Mutating a minibinder against a PadR regulator

The starting design is a 76-residue minibinder that rests its second and third helices against a PadR N-terminal domain-containing transcription regulator from Bacillota.

Target sequence: MCRPSRAPKEVSVDMPHSQDSQNELDKRSQGRRGLDSPSVKARMARFMEPCILLLLTAEKSHGYELMERLRRFGFDGTSSDMATLYRTLRQLEEDHMVESAWEEGSQGPPKRVYQLTEEGRALLGEWISVVRENRDRLTTLIDAYDCRRDRDCMPYAAEQNGGIEE

Starting binder sequence: SDFEKKLKELMKELKGMSDEEAEARLEEFLKESFNELKKEGKKKGLSEKEVNKIMQSYYDEAYEKWDDLKEAKKKQ

On binder helix 2, Glu27 forms a salt bridge with target Arg87, while Lys31 and Phe34 cover the target's surface around Ser79, Met82 and Ala83. Helix 3 runs from target Tyr64, past Tyr86, to Trp102, Arg112 and Arg90.

All structures and outcomes here are computed, not measured in an experiment. Each binder mutant is made from and compared with the baseline, the best design so far.

1. What happens with Phe34 to Leu and Asp60 to Asn? The mutant is a far poorer predicted binder. In the baseline, Phe34 lies against target Thr78, Ser79 and Met82, and Asp60 on helix 3 hydrogen-bonds to the backbone of target Arg112. The mutant cannot be placed reliably, so its contacts are unknown.

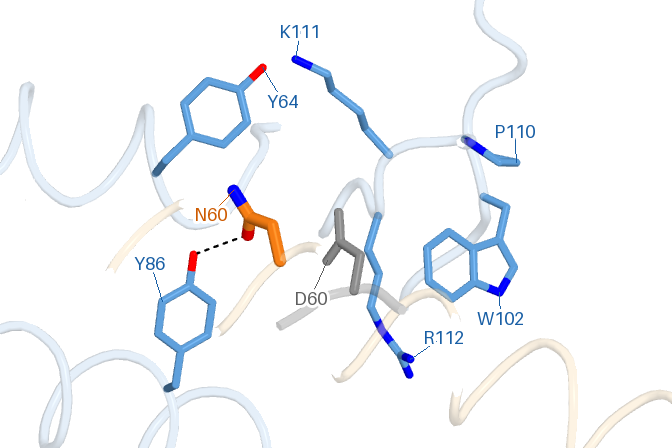
Asp60 to Asn near target Trp102 and Arg112, with the old side chain gray, the new one orange and target residues blue. The close-ups each come from a single predicted structure, whose polar contacts are dashed; the description keeps to bonds found in a majority of the models.

2. How do Lys38 to Asn and Asp67 to Leu fare? They give a much poorer predicted binder. Lys38 on helix 2 only grazes target Ser79, but Asp67 on helix 3 makes a salt bridge to target Arg90 that leucine cannot. That loss may matter, though no trustworthy pose confirms it.

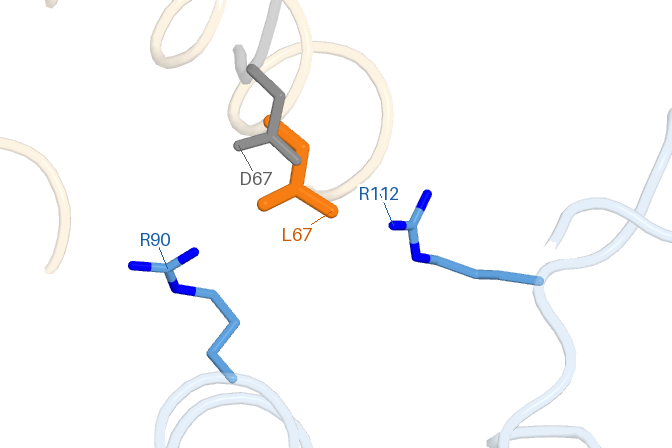
Asp67 to Leu beside target Arg90 and Arg112.

3. What about Asn52 to Ile and Glu61 to Met, both on helix 3? This is a better predicted binder, and both mutations enter the baseline. Asn52 touches target Met82, whereas isoleucine also reaches target Tyr64 and Met67, a greasy patch suited to a nonpolar side chain. Position 61 makes no lasting contact either way, so Ile52 is the likelier contributor, though it is not tested alone.

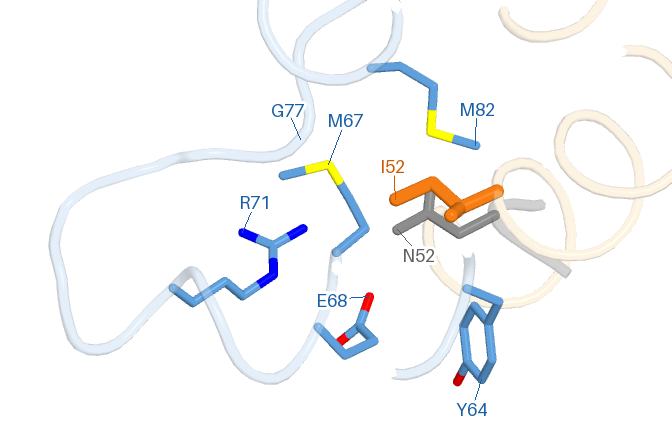
Asn52 to Ile among target Tyr64, Met67 and Met82.

4. What comes of Glu23 to Arg, Tyr59 to Ala and Trp66 to Leu? A far poorer predicted binder results. Arg23 on helix 2 gains a salt bridge to target Glu94. On helix 3, Ala59 keeps target Tyr86 but loses Met82 and Ala83, and Leu66 gives up a faint touch on target Arg90. The binder also shifts, making the causes hard to separate.

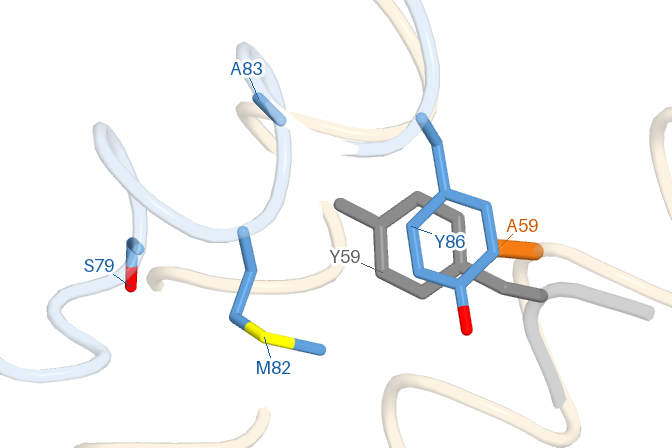
Tyr59 to Ala facing target Met82, Ala83 and Tyr86.

5. What if Phe34 to Leu and Asp60 to Asn come with Glu64 to Tyr? The predicted binder is much poorer. Leu34 loses target Thr78, and Asn60 trades hydrogen bonds with target Tyr86 and the Arg112 backbone for one to the Pro110 backbone. The new tyrosine on helix 3 adds contact with target Pro110, apparently too little to compensate.

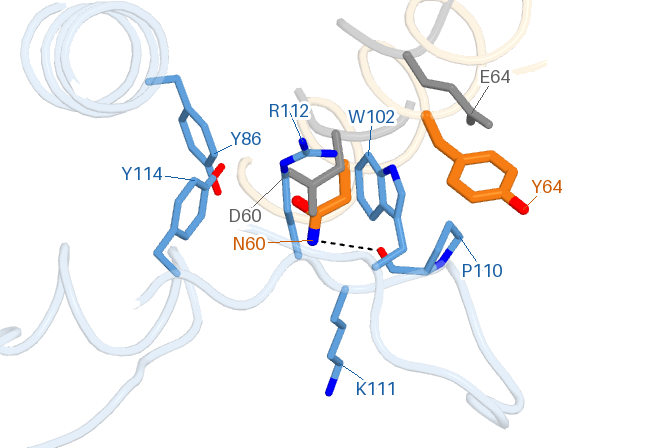
Asp60 to Asn and Glu64 to Tyr near target Trp102, Pro110 and Arg112.

6. How does helix 3 take Ile52 to Val, Asp60 to Gln and Tyr63 to Asp? The mutant is a far poorer predicted binder. The smaller valine nearly leaves the nonpolar patch, and Gln60 loses the aspartate's hydrogen bonds. These losses seem to outweigh new salt bridges from Asp63 to target Arg90 and Arg112.

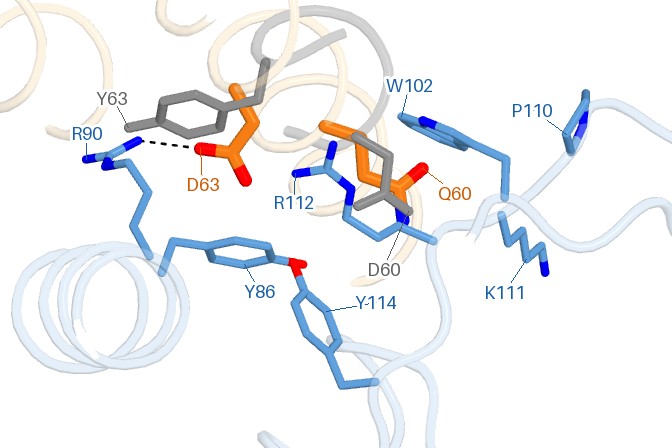
Asp60 to Gln and Tyr63 to Asp near target Tyr86, Arg90 and Arg112.

7. What do Glu27 to Gln, Lys49 to Arg and Glu64 to Asp do? They make a much poorer predicted binder. Neutral Gln27 forfeits the salt bridge with target Arg87, a plausible cause. On helix 3, Arg49 gains one with target Glu68 and Asp64 still meets target Trp102, but Ile52 slips off target Tyr64.

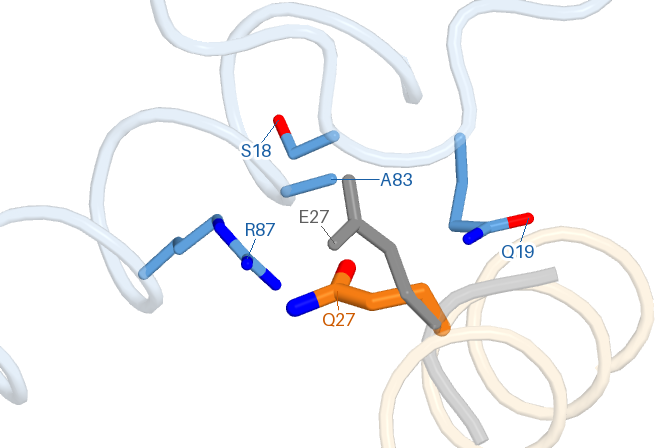
Glu27 to Gln beside target Ala83 and Arg87.

8. And Glu23 to Arg with Asn35 to Ala, on helix 2? This predicted binder is far poorer. Arg23 again pairs with target Glu94, while binder Glu27 and Lys31 lose target Ala83. Ala35 drops only a light touch on target Ser79. Appearing in two losing mutants makes the arginine a suspect, perhaps because it draws the helix out of place.

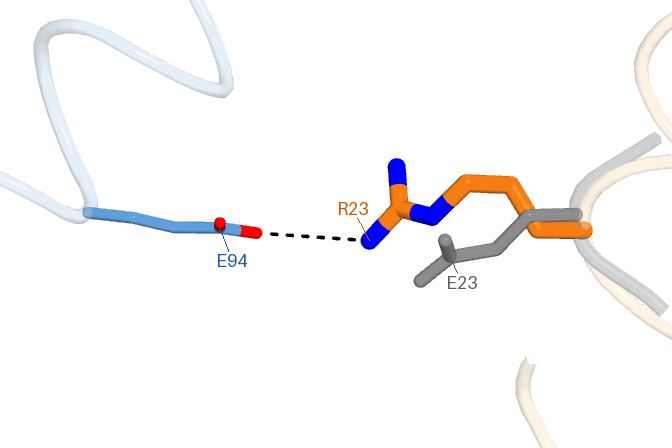
Glu23 to Arg with target Glu94.

9. How do Phe34 to Leu and Glu64 to Tyr fare with Asp60 intact? They yield a much poorer predicted binder, so the drop does not require Asn60. Leu34 again loses target Thr78, the tyrosine again adds target Pro110, and Ile52 parts from target Met82. Leucine may fill the ring's space badly, but either mutation could be responsible.

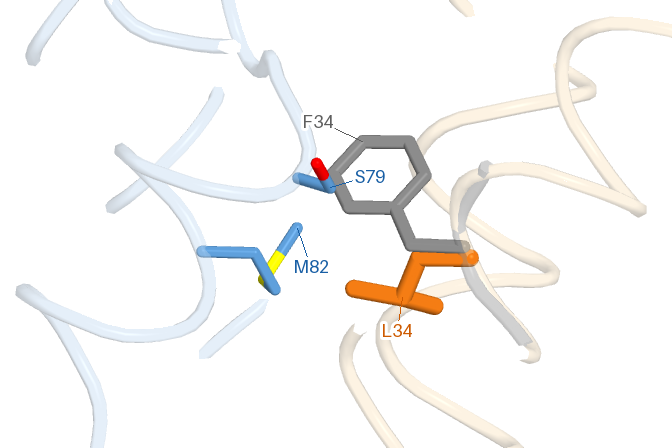
Phe34 to Leu near target Ser79 and Met82, with the old binder laid onto the new pose.

10. What follows from Lys31 to Thr and Asp60 to Glu? The result is a far poorer predicted binder. Thr31 loses target Ala83, though it also removes a positive charge near target Arg87. The longer Glu60 keeps the aspartate's hydrogen bonds and adds one to target Tyr114, but leaves target Trp102. Lost packing may count for more than the added bond.

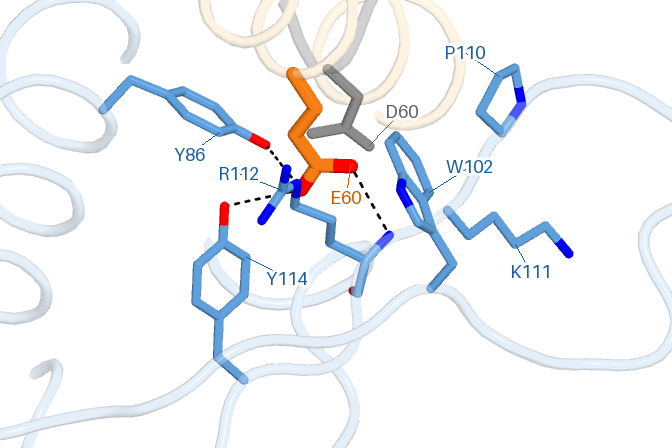
Asp60 to Glu among target Tyr86, Trp102, Arg112 and Tyr114.

11. What about Ile52 to Glu and Met55 to Ala? This mutant is a much poorer predicted binder. Glu52 abandons the nonpolar patch for a salt bridge with target Arg71, close to the like charge of target Glu68. Position 55, a turn along helix 3, only brushes target Met82 either way, which points to the lost isoleucine as the likelier cause.

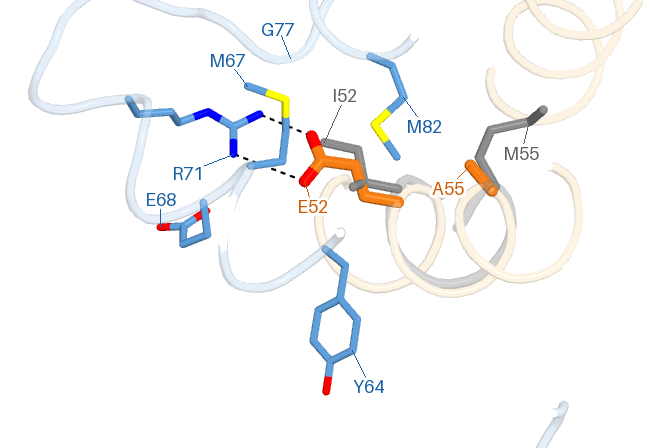
Ile52 to Glu and Met55 to Ala near target Glu68, Arg71 and Met82.

12. What if Lys38 to Glu accompanies Tyr59 to Ala and Trp66 to Leu? The mutant is a better predicted binder, and all three join the baseline. Glu38 hydrogen-bonds to the side chain and backbone of target Ser79, as a carboxylate is well suited to do. Ala59 keeps only target Tyr86, while Phe34 gains target Ala83 and Tyr86, perhaps using the vacated room. Leu66 just skims target Arg90. The same mutations at 59 and 66 lose in mutant 4, so their effect appears to depend on what accompanies them.

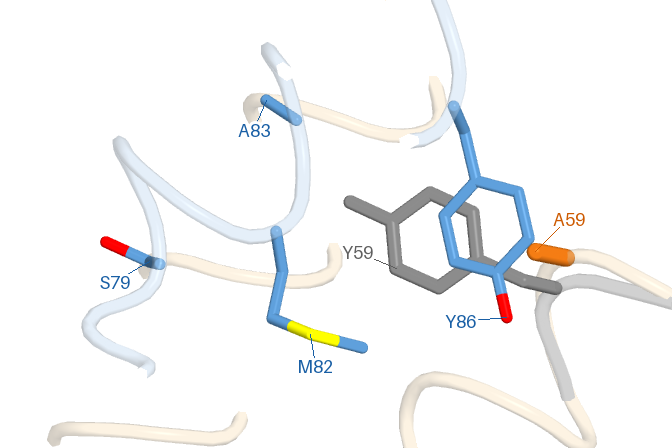
Tyr59 to Ala near target Ser79, Met82, Ala83 and Tyr86.

13. How do Tyr63 to Phe and Glu64 to Met compare? Predicted binding is about the same, and the baseline stays. Phe63 keeps target Arg90 and adds Tyr86 and Arg112, while Met64 still rests on target Trp102. Binder Asp67 loses its salt bridge to target Arg90, possibly cancelling the extra packing.

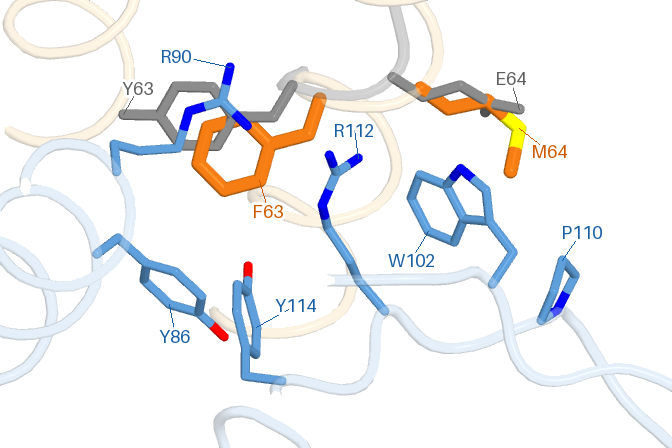
Tyr63 to Phe and Glu64 to Met near target Tyr86, Arg90 and Trp102.

14. What happens with Asn35 to Ser and Lys53 to Phe? They produce a far poorer predicted binder. The shorter Ser35 loses the baseline's hydrogen bond to target Ser79, and Phe53 on helix 3 hardly meets target Tyr64, where lysine lies snugly. Binder Gln56 also loses its bond to target His62, suggesting that both helices loosen.

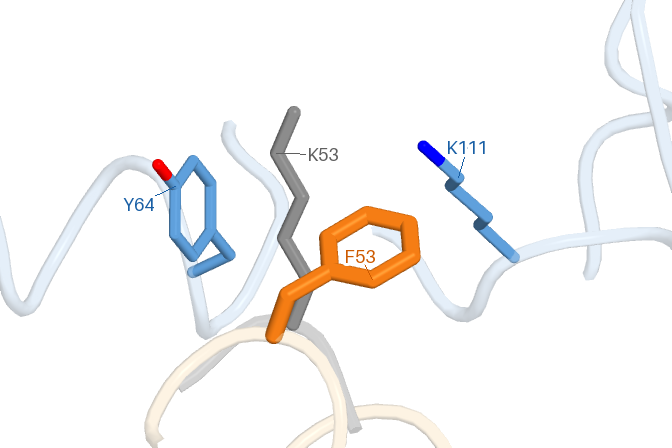
Lys53 to Phe beside target Tyr64 and Lys111.

15. What do Glu38 to Asn, Ala59 to Met and Asp67 to Glu bring? The predicted binder is much poorer. Asn38 loses the hydrogen bonds to target Ser79, Met59 extends to target Leu85, and Glu67 pairs with target Arg112 but not Arg90. The binder shifts and Phe34 leaves target Tyr86, which could reflect lost bonds, crowding or both.

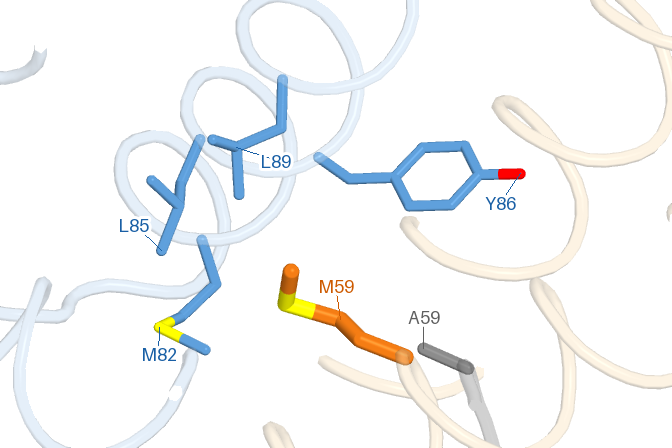
Ala59 to Met among target Met82, Leu85, Tyr86 and Leu89.

16. And Phe34 to Ile with Lys53 to Ile? This is a far poorer predicted binder. In the baseline, Phe34 spans target Ser79, Met82, Ala83 and Tyr86, and Lys53 lies on target Tyr64. Short, branched isoleucines may lack that reach, but there is no dependable pose to check.

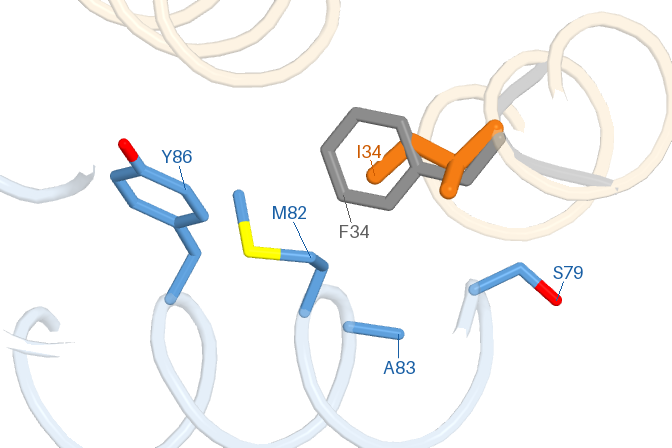
Phe34 to Ile near target Met82 and Tyr86, with the mutant laid onto the baseline's pose.

17. How do Glu23 to Gln, Met55 to Leu and Tyr63 to Phe fare? They give a much poorer predicted binder, whose placement is uncertain. In the baseline, Glu23 pairs with target Arg90, and Met55 sits against target Ser79 and Met82. Since Phe63 is tolerated in mutant 13, suspicion falls on the other two mutations.

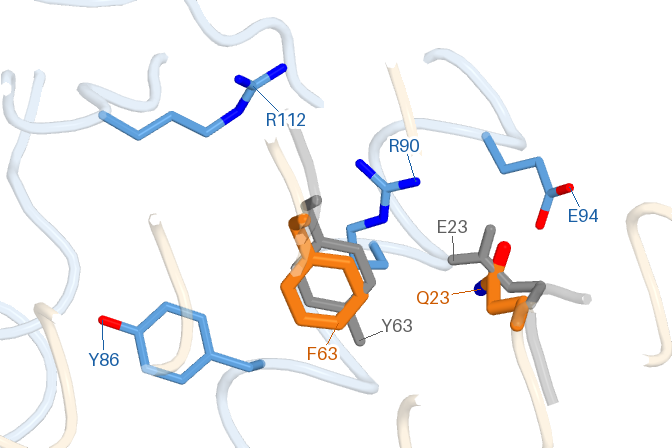
Tyr63 to Phe and Glu23 to Gln near target Tyr86, Arg90 and Glu94.

The best design is mutant 12, a far better predicted binder than the start, with a confidently modelled interface. It carries Lys38 to Glu, Asn52 to Ile, Tyr59 to Ala, Glu61 to Met and Trp66 to Leu.

Final binder sequence: SDFEKKLKELMKELKGMSDEEAEARLEEFLKESFNELEKEGKKKGLSEKEVIKIMQSYADMAYEKLDDLKEAKKKQ

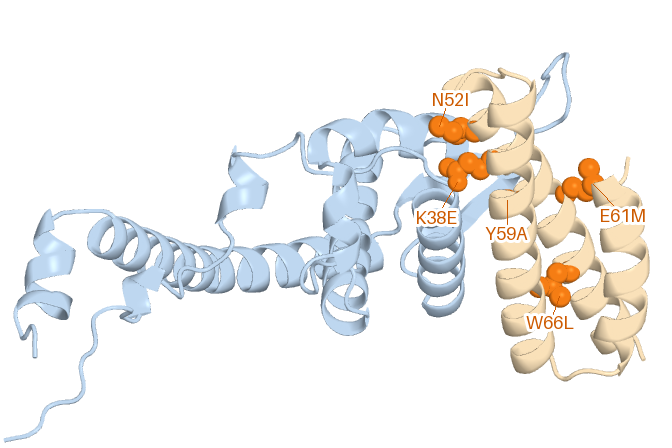
The final complex, with the target pale blue, the binder pale orange and side chains that differ from the start as orange spheres.

What does this target want from a binder? Every mutant combines changes, so individual roles are inferred. The predictions favor a nonpolar center: Ile52 on target Tyr64, Met67 and Met82, with Met55 nearby and the Phe34 ring on target Met82 and Tyr86. A small Ala59 fits when Glu38 is present.

Around that center they favor hydrogen bonds from Glu38 and Asn35 to target Ser79, from Gln56 to target His62 and the adjoining backbone, and from Asp60 to the backbone of target Arg112. Acidic Glu23, Glu27 and Asp67 complement the target's arginines at 87, 90 and 112, and Lys53 lies along target Tyr64. Binder position 63 accepts either tyrosine or phenylalanine, and 64 accepts methionine alongside Phe63.

The predictions disfavor mutants that replace the ring at 34, shrink or charge 52, alter Asp60 or Lys53, remove those acids or put arginine at 23. A new salt bridge at the edge does not rescue predicted binding when central packing is lost.